Q: A phenylalanine sits on a helix in this site on an alphaproteobacterial MobA/MobL protein. How does the starting nanobody meet it?

The target sequence is MAQYRFSAQVISRRDGRSAVAAAAYRAGERLHDERLDMPFDYARRDGVEHSEILLPEGAPARFADRHIVWNAVEAVERRSDAQVAREVQLSLPHELTFEQRLELVRDFARTAFTDRGMIADIALHRPDRHGDERNFHAHILLTTRAIAGESFG

The starting nanobody is QLQLVESGGGLVQPGGSLRLSCAASGFTFSLYLMAWVRQPHGKGLEYIATILTIGGMTWYSDSVKGRFTISRDNAKNTLYLQMNSLKPEDTAMYYCAKTIQFLNGDFLIDYKGQGTQVTVSS

The two are predicted to dock like this:
Amino acid sequence: MAQYRFSAQVISRRDGRSAVAAAAYRAGERLHDERLDMPFDYARRDGVEHSEILLPEGAPARFADRHIVWNAVEAVERRSDAQVAREVQLSLPHELTFEQRLELVRDFARTAFTDRGMIADIALHRPDRHGDERNFHAHILLTTRAIAGESFG
Amino acid sequence: QLQLVESGGGLVQPGGSLRLSCAASGFTFSLYLMAWVRQPHGKGLEYIATILTIGGMTWYSDSVKGRFTISRDNAKNTLYLQMNSLKPEDTAMYYCAKTIQFLNGDFLIDYKGQGTQVTVSS
């Protein structure tokens, strides 16, 4: 039996949260939430070193666009308490270079999530200015529904 | 294909020594926090030693501290465990593990090998 604890957090409408807002915040971007008809603008956020979307094999190529994929996720959920995404947060060795930390996150996200059919929106962050200056970390925002053709099922 | 292949286990008398090896392939070994974990018969997994990627920083459980030494050779994609002053309670299956640390400090065993048996007995 592997000894581990999976630290996935659920992003839920029950808590007043949006997958589009979550993605915008972690990536440091401005995204429009089409369901809520409002923008979430975090383009001025400091400390985001890199963000990208990793697609499983066979996923529609358009889902590599953060605005498209997270609005598509929100659009298929009908309930006011829907669980719209999951998030994993990694601690990354400060001894690695940025390129090595990126390779680590890509490799883990592929083997743990996208090989299993999830879309993974990754964001690498520098330590907060007021926190532990060695605390490089990554957010991995994950789809919860399986891809079904050109949408989610 | 990702593989971790442990070797070096065996039967040894109390007070003896063994050196375990783990050959890694199918991933970029040097990027990962690597660990030795063990499972005594009929019990759960216990983390016993970890080593950071390039910094060489190590952690040991209290049960093995001072007796076991973890090391790695990134050029050979190999993880090692030198076990000295072995005790009967060290009897277990020993696994090499590729790990990921979560921000809250918890570890995930991302992959572990098939293991190598260590038996410490008179």
């Amino acid at each position: 039996m592997a000894q581990y604890r999976f630290s996935a957090q659920v992003i839920s409408r029950r808590d007043g949260r949006s997958a589009v807002a979550a993605a915008a915040y972690r990536a440091g971007e401005r995204l429009h939430d089409e369901r809520l008809d409002m923008p979430f603008d975090y383009a001025r956020r400091d400390g985001v070193e890199h963000s990208e979307i990793l697609l499983p094999e066979g996923a529609p190529a358009r889902f590599a666009d953060r605005h498209i994929v997270w609005n598509a996720v929100e659009a298929v959920e009908r309930r006011s308490d829907a669980q719209v995404a999951r998030e994993v947060q990694l601690s990354l060795p400060h001894e690695l270079t940025f390129e090595q930390r990126l390779e680590l996150v890509r490799d883990f996200a592929r083997t743990a999530f996208t090989d299993r059919g999830m879309i993974a929106d990754i964001a690498l962050h520098r330590p907060d200015r007021h926190g532990d200056e060695r605390n490089f970390h990554a957010h991995i925002l994950l789809t919860t529904r399986a891809i079904a053709g050109e949408s989610f099922g | 294909q990702l593989q971790l292949v442990e070797s070096g286990g065996g039967l040894v008398q109390p007070g003896g020594s063994l050196r375990l090896s783990c050959a890694a392939s199918g991933f970029t070994f040097s990027l990962y926090l690597m660990a030795w974990v063990r499972q005594p018969h009929g019990k759960g997994l216990e983390y016993i030693a970890t080593i950071l990627t390039i910094g060489g920083m190590t952690w040991y459980s209290d049960s093995v501290k001072g007796r076991f030494t973890i090391s790695r050779d990134n050029a050979k994609n190999t993880l090692y465990l030198q076990m000295n002053s072995l005790k009967p309670e060290d009897t277990a299956m020993y696994y090499c593990a590729k790990t990921i640390q979560f921000l809250n400090g918890d570890f995930l065993i991302d992959y572990k090998g098939q293991g190598t048996q260590v038996t410490v007995s008179s």

A: That is target Phe108, numbering each chain sequentially rather than by an antibody scheme. The binder's third recognition loop, CDR3, meets it with Ile100, Leu108 and Asp110, while binder Gln101 and Leu103 form backbone hydrogen bonds with a target strand. All structures and outcomes here are computed predictions, untested by experiment.

Q: With that as the reference, what does the binder mutation L52D do in CDR2?

A: Computed binding goes up sharply, and this variant becomes the reference. Leu52 rests against target Glu95, whereas Asp52 puts a negative charge beside that glutamate, which cannot by itself explain the gain. The benefit may be indirect: binder Leu33 now contacts target Pro93, and binder Thr53 reaches target Glu95.

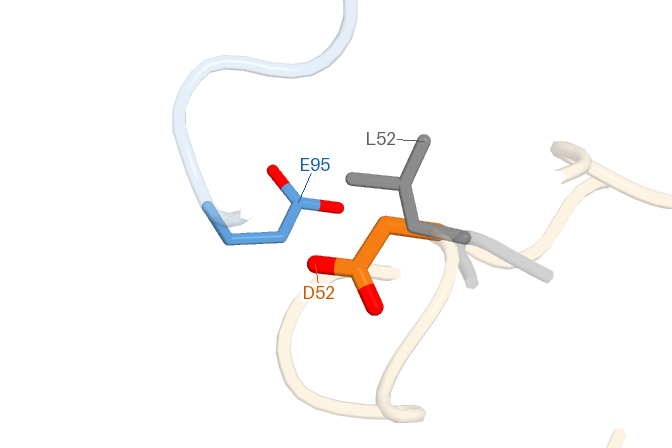
L52D beside target Glu95, with the old side chain gray, the new one orange and the target blue. Throughout, dashed lines are the polar contacts of just the one model drawn; a bond that most other predictions lack is treated as absent in the text.

Q: What about D52K+Q101V+D106L?

A: The modelled interface deteriorates badly. Lys52 only grazes target His94 and Glu95, despite a charge suited to the latter. Val101 keeps the backbone bond to target Ser91, and Leu106 merely brushes target Ser7. The new contacts of binder Leu33 and Thr53 vanish, and binder Ile100 loses target Leu90. No single mutation can be blamed.

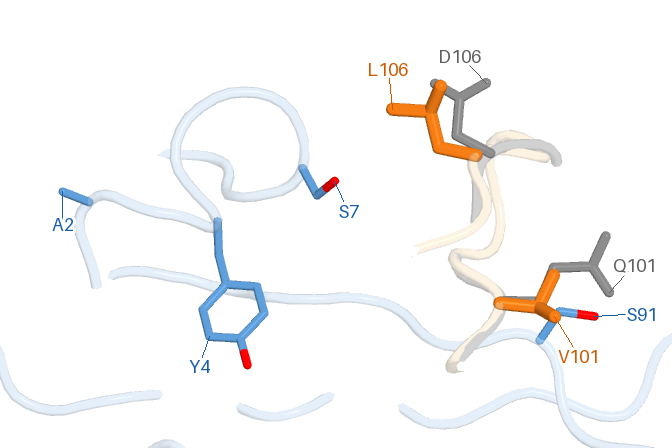
Q101V and D106L with target Ala2, Tyr4, Ser7 and Ser91.

Q: And I100T, in CDR3?

A: It brings a large predicted loss. Binder Ile100 lies against target Leu90 and Phe108. The variant has no reliable modelled position, but smaller, more polar threonine probably covers that hydrophobic patch poorly.

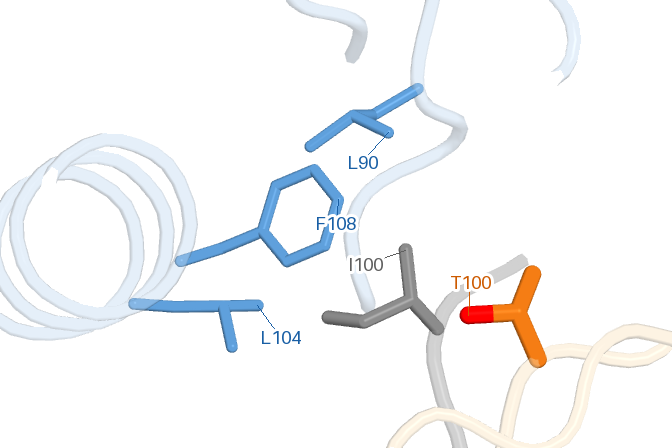
I100T laid onto the reference pose, with target Leu90, Leu104 and Phe108.

Q: How does I100D fare?

A: Computed binding drops steeply, again with no dependable placement. Replacing isoleucine with a carboxylate among those nonpolar residues would likely carry a high cost in shedding water.

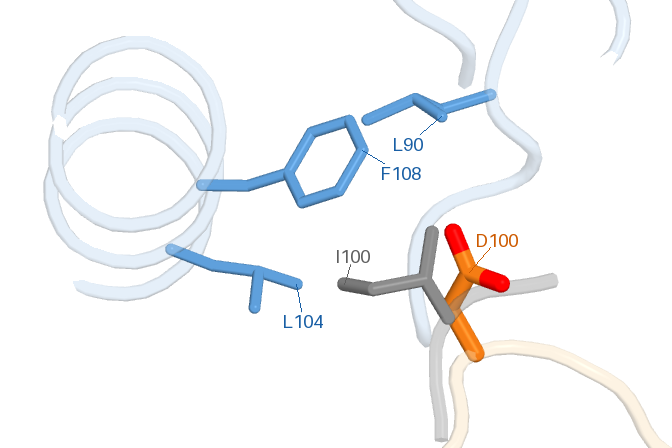
I100D overlaid on the reference pose, near target Leu90, Leu104 and Phe108.

Q: Further along the loop, what happens with L103E?

A: The modelled interface deteriorates. Glu103 preserves leucine's backbone bond and packing with target Gln89 but loses target His137. This suggests that the nonpolar side chain contributes something beyond the backbone pairing.

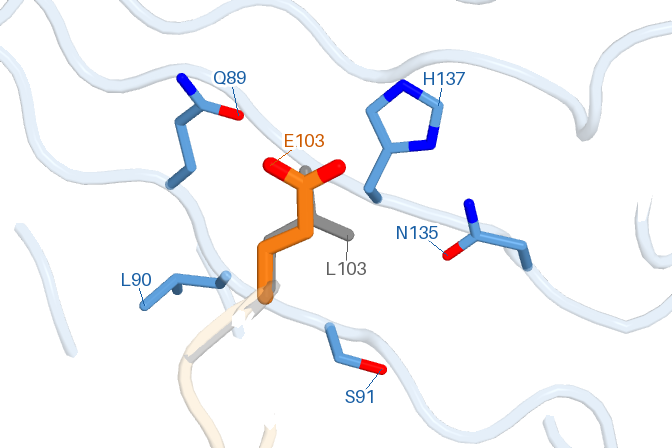
L103E among target Gln89, Leu90, Ser91, Asn135 and His137.

Q: What does Y32K do in CDR1?

A: The predicted loss is large. Binder Tyr32 leans on target Leu104 and hydrogen-bonds to target Asp107. Lysine could in principle pair with that aspartate, but it lacks the ring's broad packing surface. That explanation is tentative, since the variant cannot be placed with confidence.

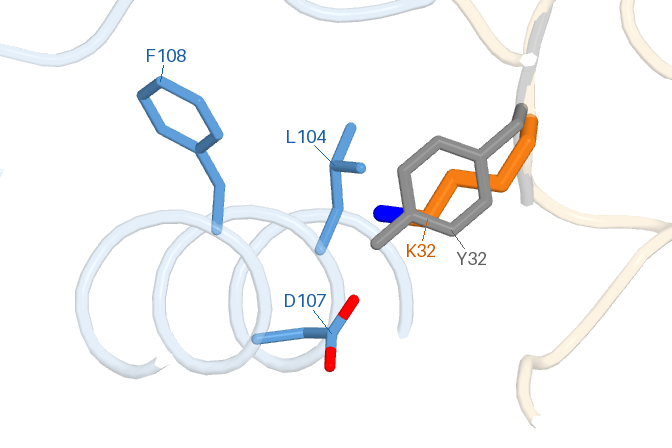
Y32K laid onto the reference pose, with target Leu104, Asp107 and Phe108.

Q: And I54Y+F102L+L108Q together?

A: Computed binding goes far down, and the binder shifts. Binder Phe102 fits against target Phe6, Ser7, Val88 and Leu90, whereas leucine only skims that area. Binder Leu108 contacts target Tyr4, Arg5 and Phe108, which glutamine trades for Phe6. Tyr54 still meets target Glu95, but binder Thr53 loses it. Reduced hydrophobic packing is a plausible cause, though the mutations are not separated.

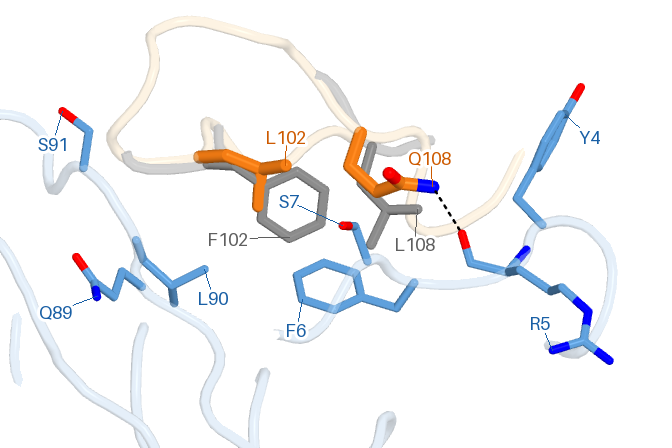
F102L and L108Q with target Tyr4 to Ser7 and Gln89 to Ser91.

Q: What comes of N104Y?

A: The modelled interface deteriorates severely. In the reference, binder Asn104 makes only faint contact with target Ser7, and the variant has no trustworthy pose. Tyrosine may be too bulky or may reshape the loop; the contacts don't settle it.

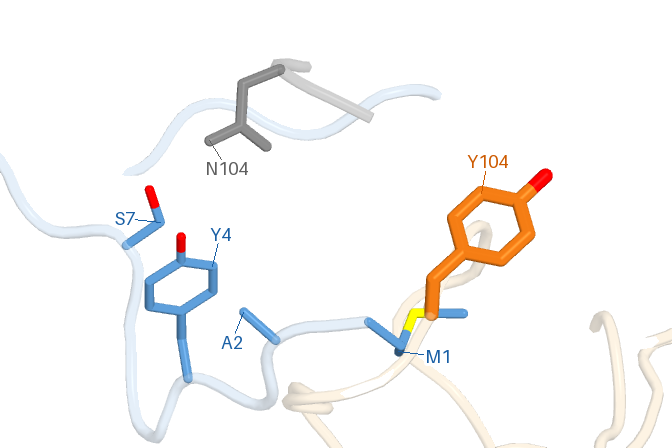
N104Y overlaid on the reference pose, near target Met1, Ala2, Tyr4 and Ser7.

Q: How about I54V?

A: Computed binding is essentially unchanged, so the reference keeps Ile54. Both side chains rest on target Glu95, suggesting that isoleucine's extra carbon adds little.

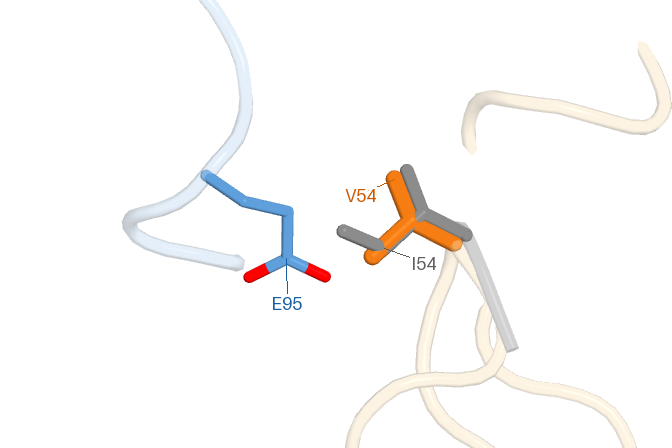
I54V beside target Glu95.

Q: What does L31I+N104S+I109V give?

A: There is no clear predicted gain or loss, and the reference stands. Ile31 keeps leucine's contacts with target Leu96, Gln100 and Glu103 and adds Leu104. Ser104 has no lasting contact, while Val109 stays peripheral near target Gln3. In this combination, binder Asn104 appears dispensable.

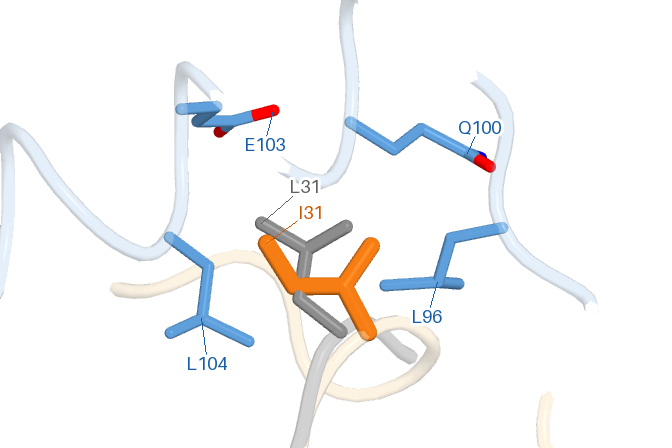
L31I with target Leu96, Gln100, Glu103 and Leu104.

Q: And D110L, near the end of CDR3?

A: The modelled interface improves, making this the reference. Binder Asp110 by now scarcely reaches target Phe108, whereas leucine packs against the ring. A nonpolar side chain probably suits that aromatic surface better than a charge. Elsewhere, binder Leu103 gains target Ser91, and binder Leu33 loosens from target Pro93.

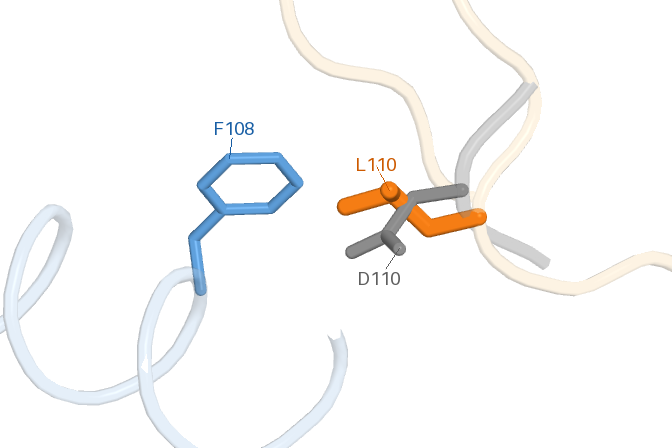
D110L beside target Phe108.

Q: What is the effect of Y32S?

A: Computed binding falls heavily. Serine holds no stable contact, giving up both the packing on target Leu104 and the hydrogen bond to target Asp107. Its hydroxyl presumably sits too close to the backbone to stand in for tyrosine's.

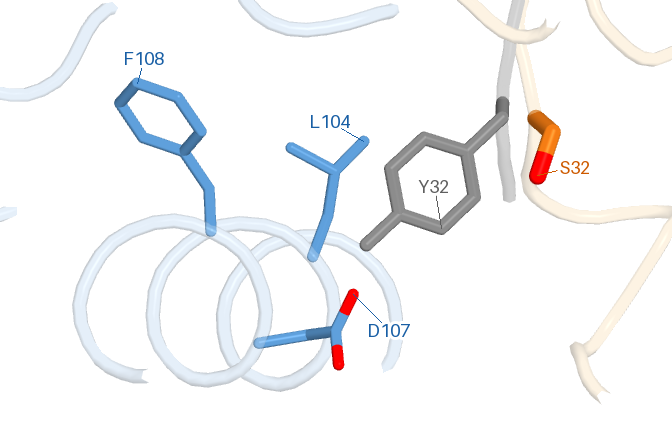
Y32S with target Leu104, Asp107 and Phe108.

Q: How does L31I+L33V+F102Y compare?

A: It gives a predicted gain, and all three mutations enter the reference. Tyr102 retains target Phe6, Ser7 and Val88, loses Leu90, and adds a hydrogen bond to the Ser7 backbone. Ile31 has the same partners as leucine, and Val33 remains marginal at target Pro93. The new bond is a likely contributor, but no variant isolates it.

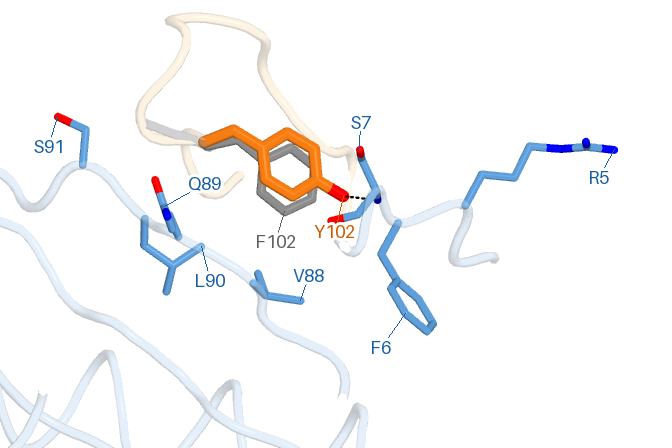
F102Y with target Arg5 to Ser7 and Val88 to Ser91.

Q: What about T28R+T53H+Y111W?

A: The modelled interface deteriorates greatly. Binder Thr53 nestles against target Pro93, Glu95 and Leu96, hydrogen-bonding to Glu95 through both backbone and side chain. His53 loses those bonds and the proline contact, and binder Asp52 and Ile54 also come off Glu95. Arg28 swaps a hydrogen bond for a salt bridge with target Glu103, while Trp111 drops a glancing contact with target Met1. Disruption of CDR2 may outweigh the new charge pair.

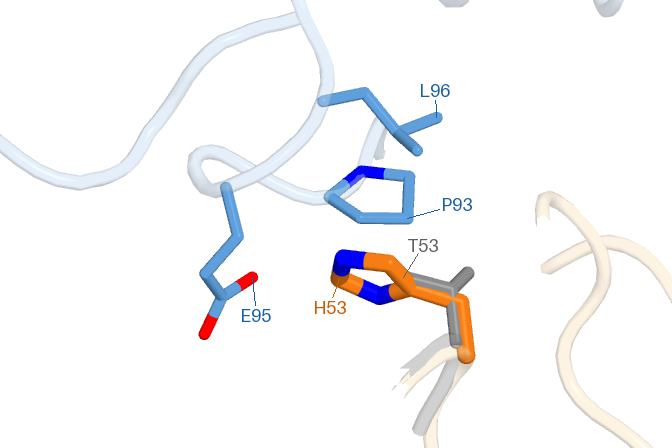
T53H with target Pro93, Glu95 and Leu96.

Q: And Y102N+L103G+L108S?

A: A large predicted loss follows, with the binder displaced. Asn102 leaves the tyrosine's site and just brushes target Tyr42. Gly103 bonds through its backbone to target Arg26 and Tyr42 instead of Gln89, and Ser108 loses target Arg5, Phe6 and Phe108. Removing three large side chains together probably leaves CDR3 without its anchorage.

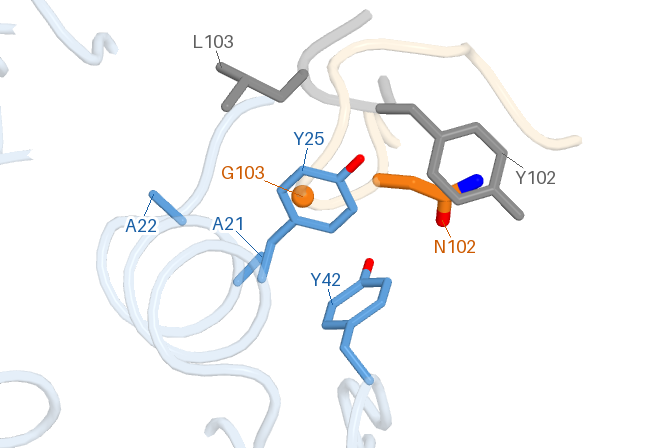
L103G and Y102N, with the old binder laid onto the new pose, near target Ala21, Ala22, Tyr25 and Tyr42.

Q: Which design comes out best overall?

A: The one carrying L31I+L33V+L52D+F102Y+D110L. Its computed binding is far above the start's, and its interface is predicted with confidence.

Its sequence is QLQLVESGGGLVQPGGSLRLSCAASGFTFSIYVMAWVRQPHGKGLEYIATIDTIGGMTWYSDSVKGRFTISRDNAKNTLYLQMNSLKPEDTAMYYCAKTIQYLNGDFLILYKGQGTQVTVSS

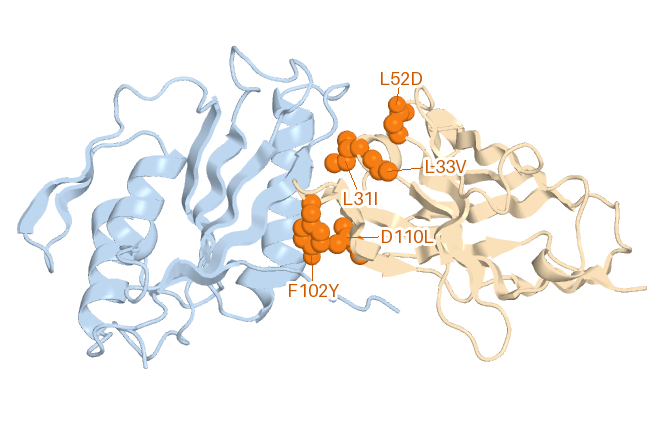
The final complex, with the target pale blue, the binder pale orange and side chains that differ from the start as orange spheres.

Q: So what does this target want from a binder?

A: The predictions favor nonpolar side chains around target Phe108, supplied by binder Ile100, Leu108 and Leu110. They favor backbone pairing of binder Gln101 and Leu103 with target Ser91 and Gln89, with that leucine also covering target His137. Between them, an aromatic residue at binder position 102 suits target Phe6, Ser7 and Val88.

On the helix, the preferred arrangement has binder Tyr32 against target Leu104 and Asp107, binder Lys98 salt-bridged to that aspartate, and leucine or isoleucine at binder position 31. Beside target Glu95, it has binder Asp52, despite the like charge, and a small, hydrogen-bonding Thr53.

In the binder, the predictions argue against polar residues at 100, lysine or serine at 32, glutamate at 103, tyrosine at 104, and stripping several large side chains from CDR3 at once.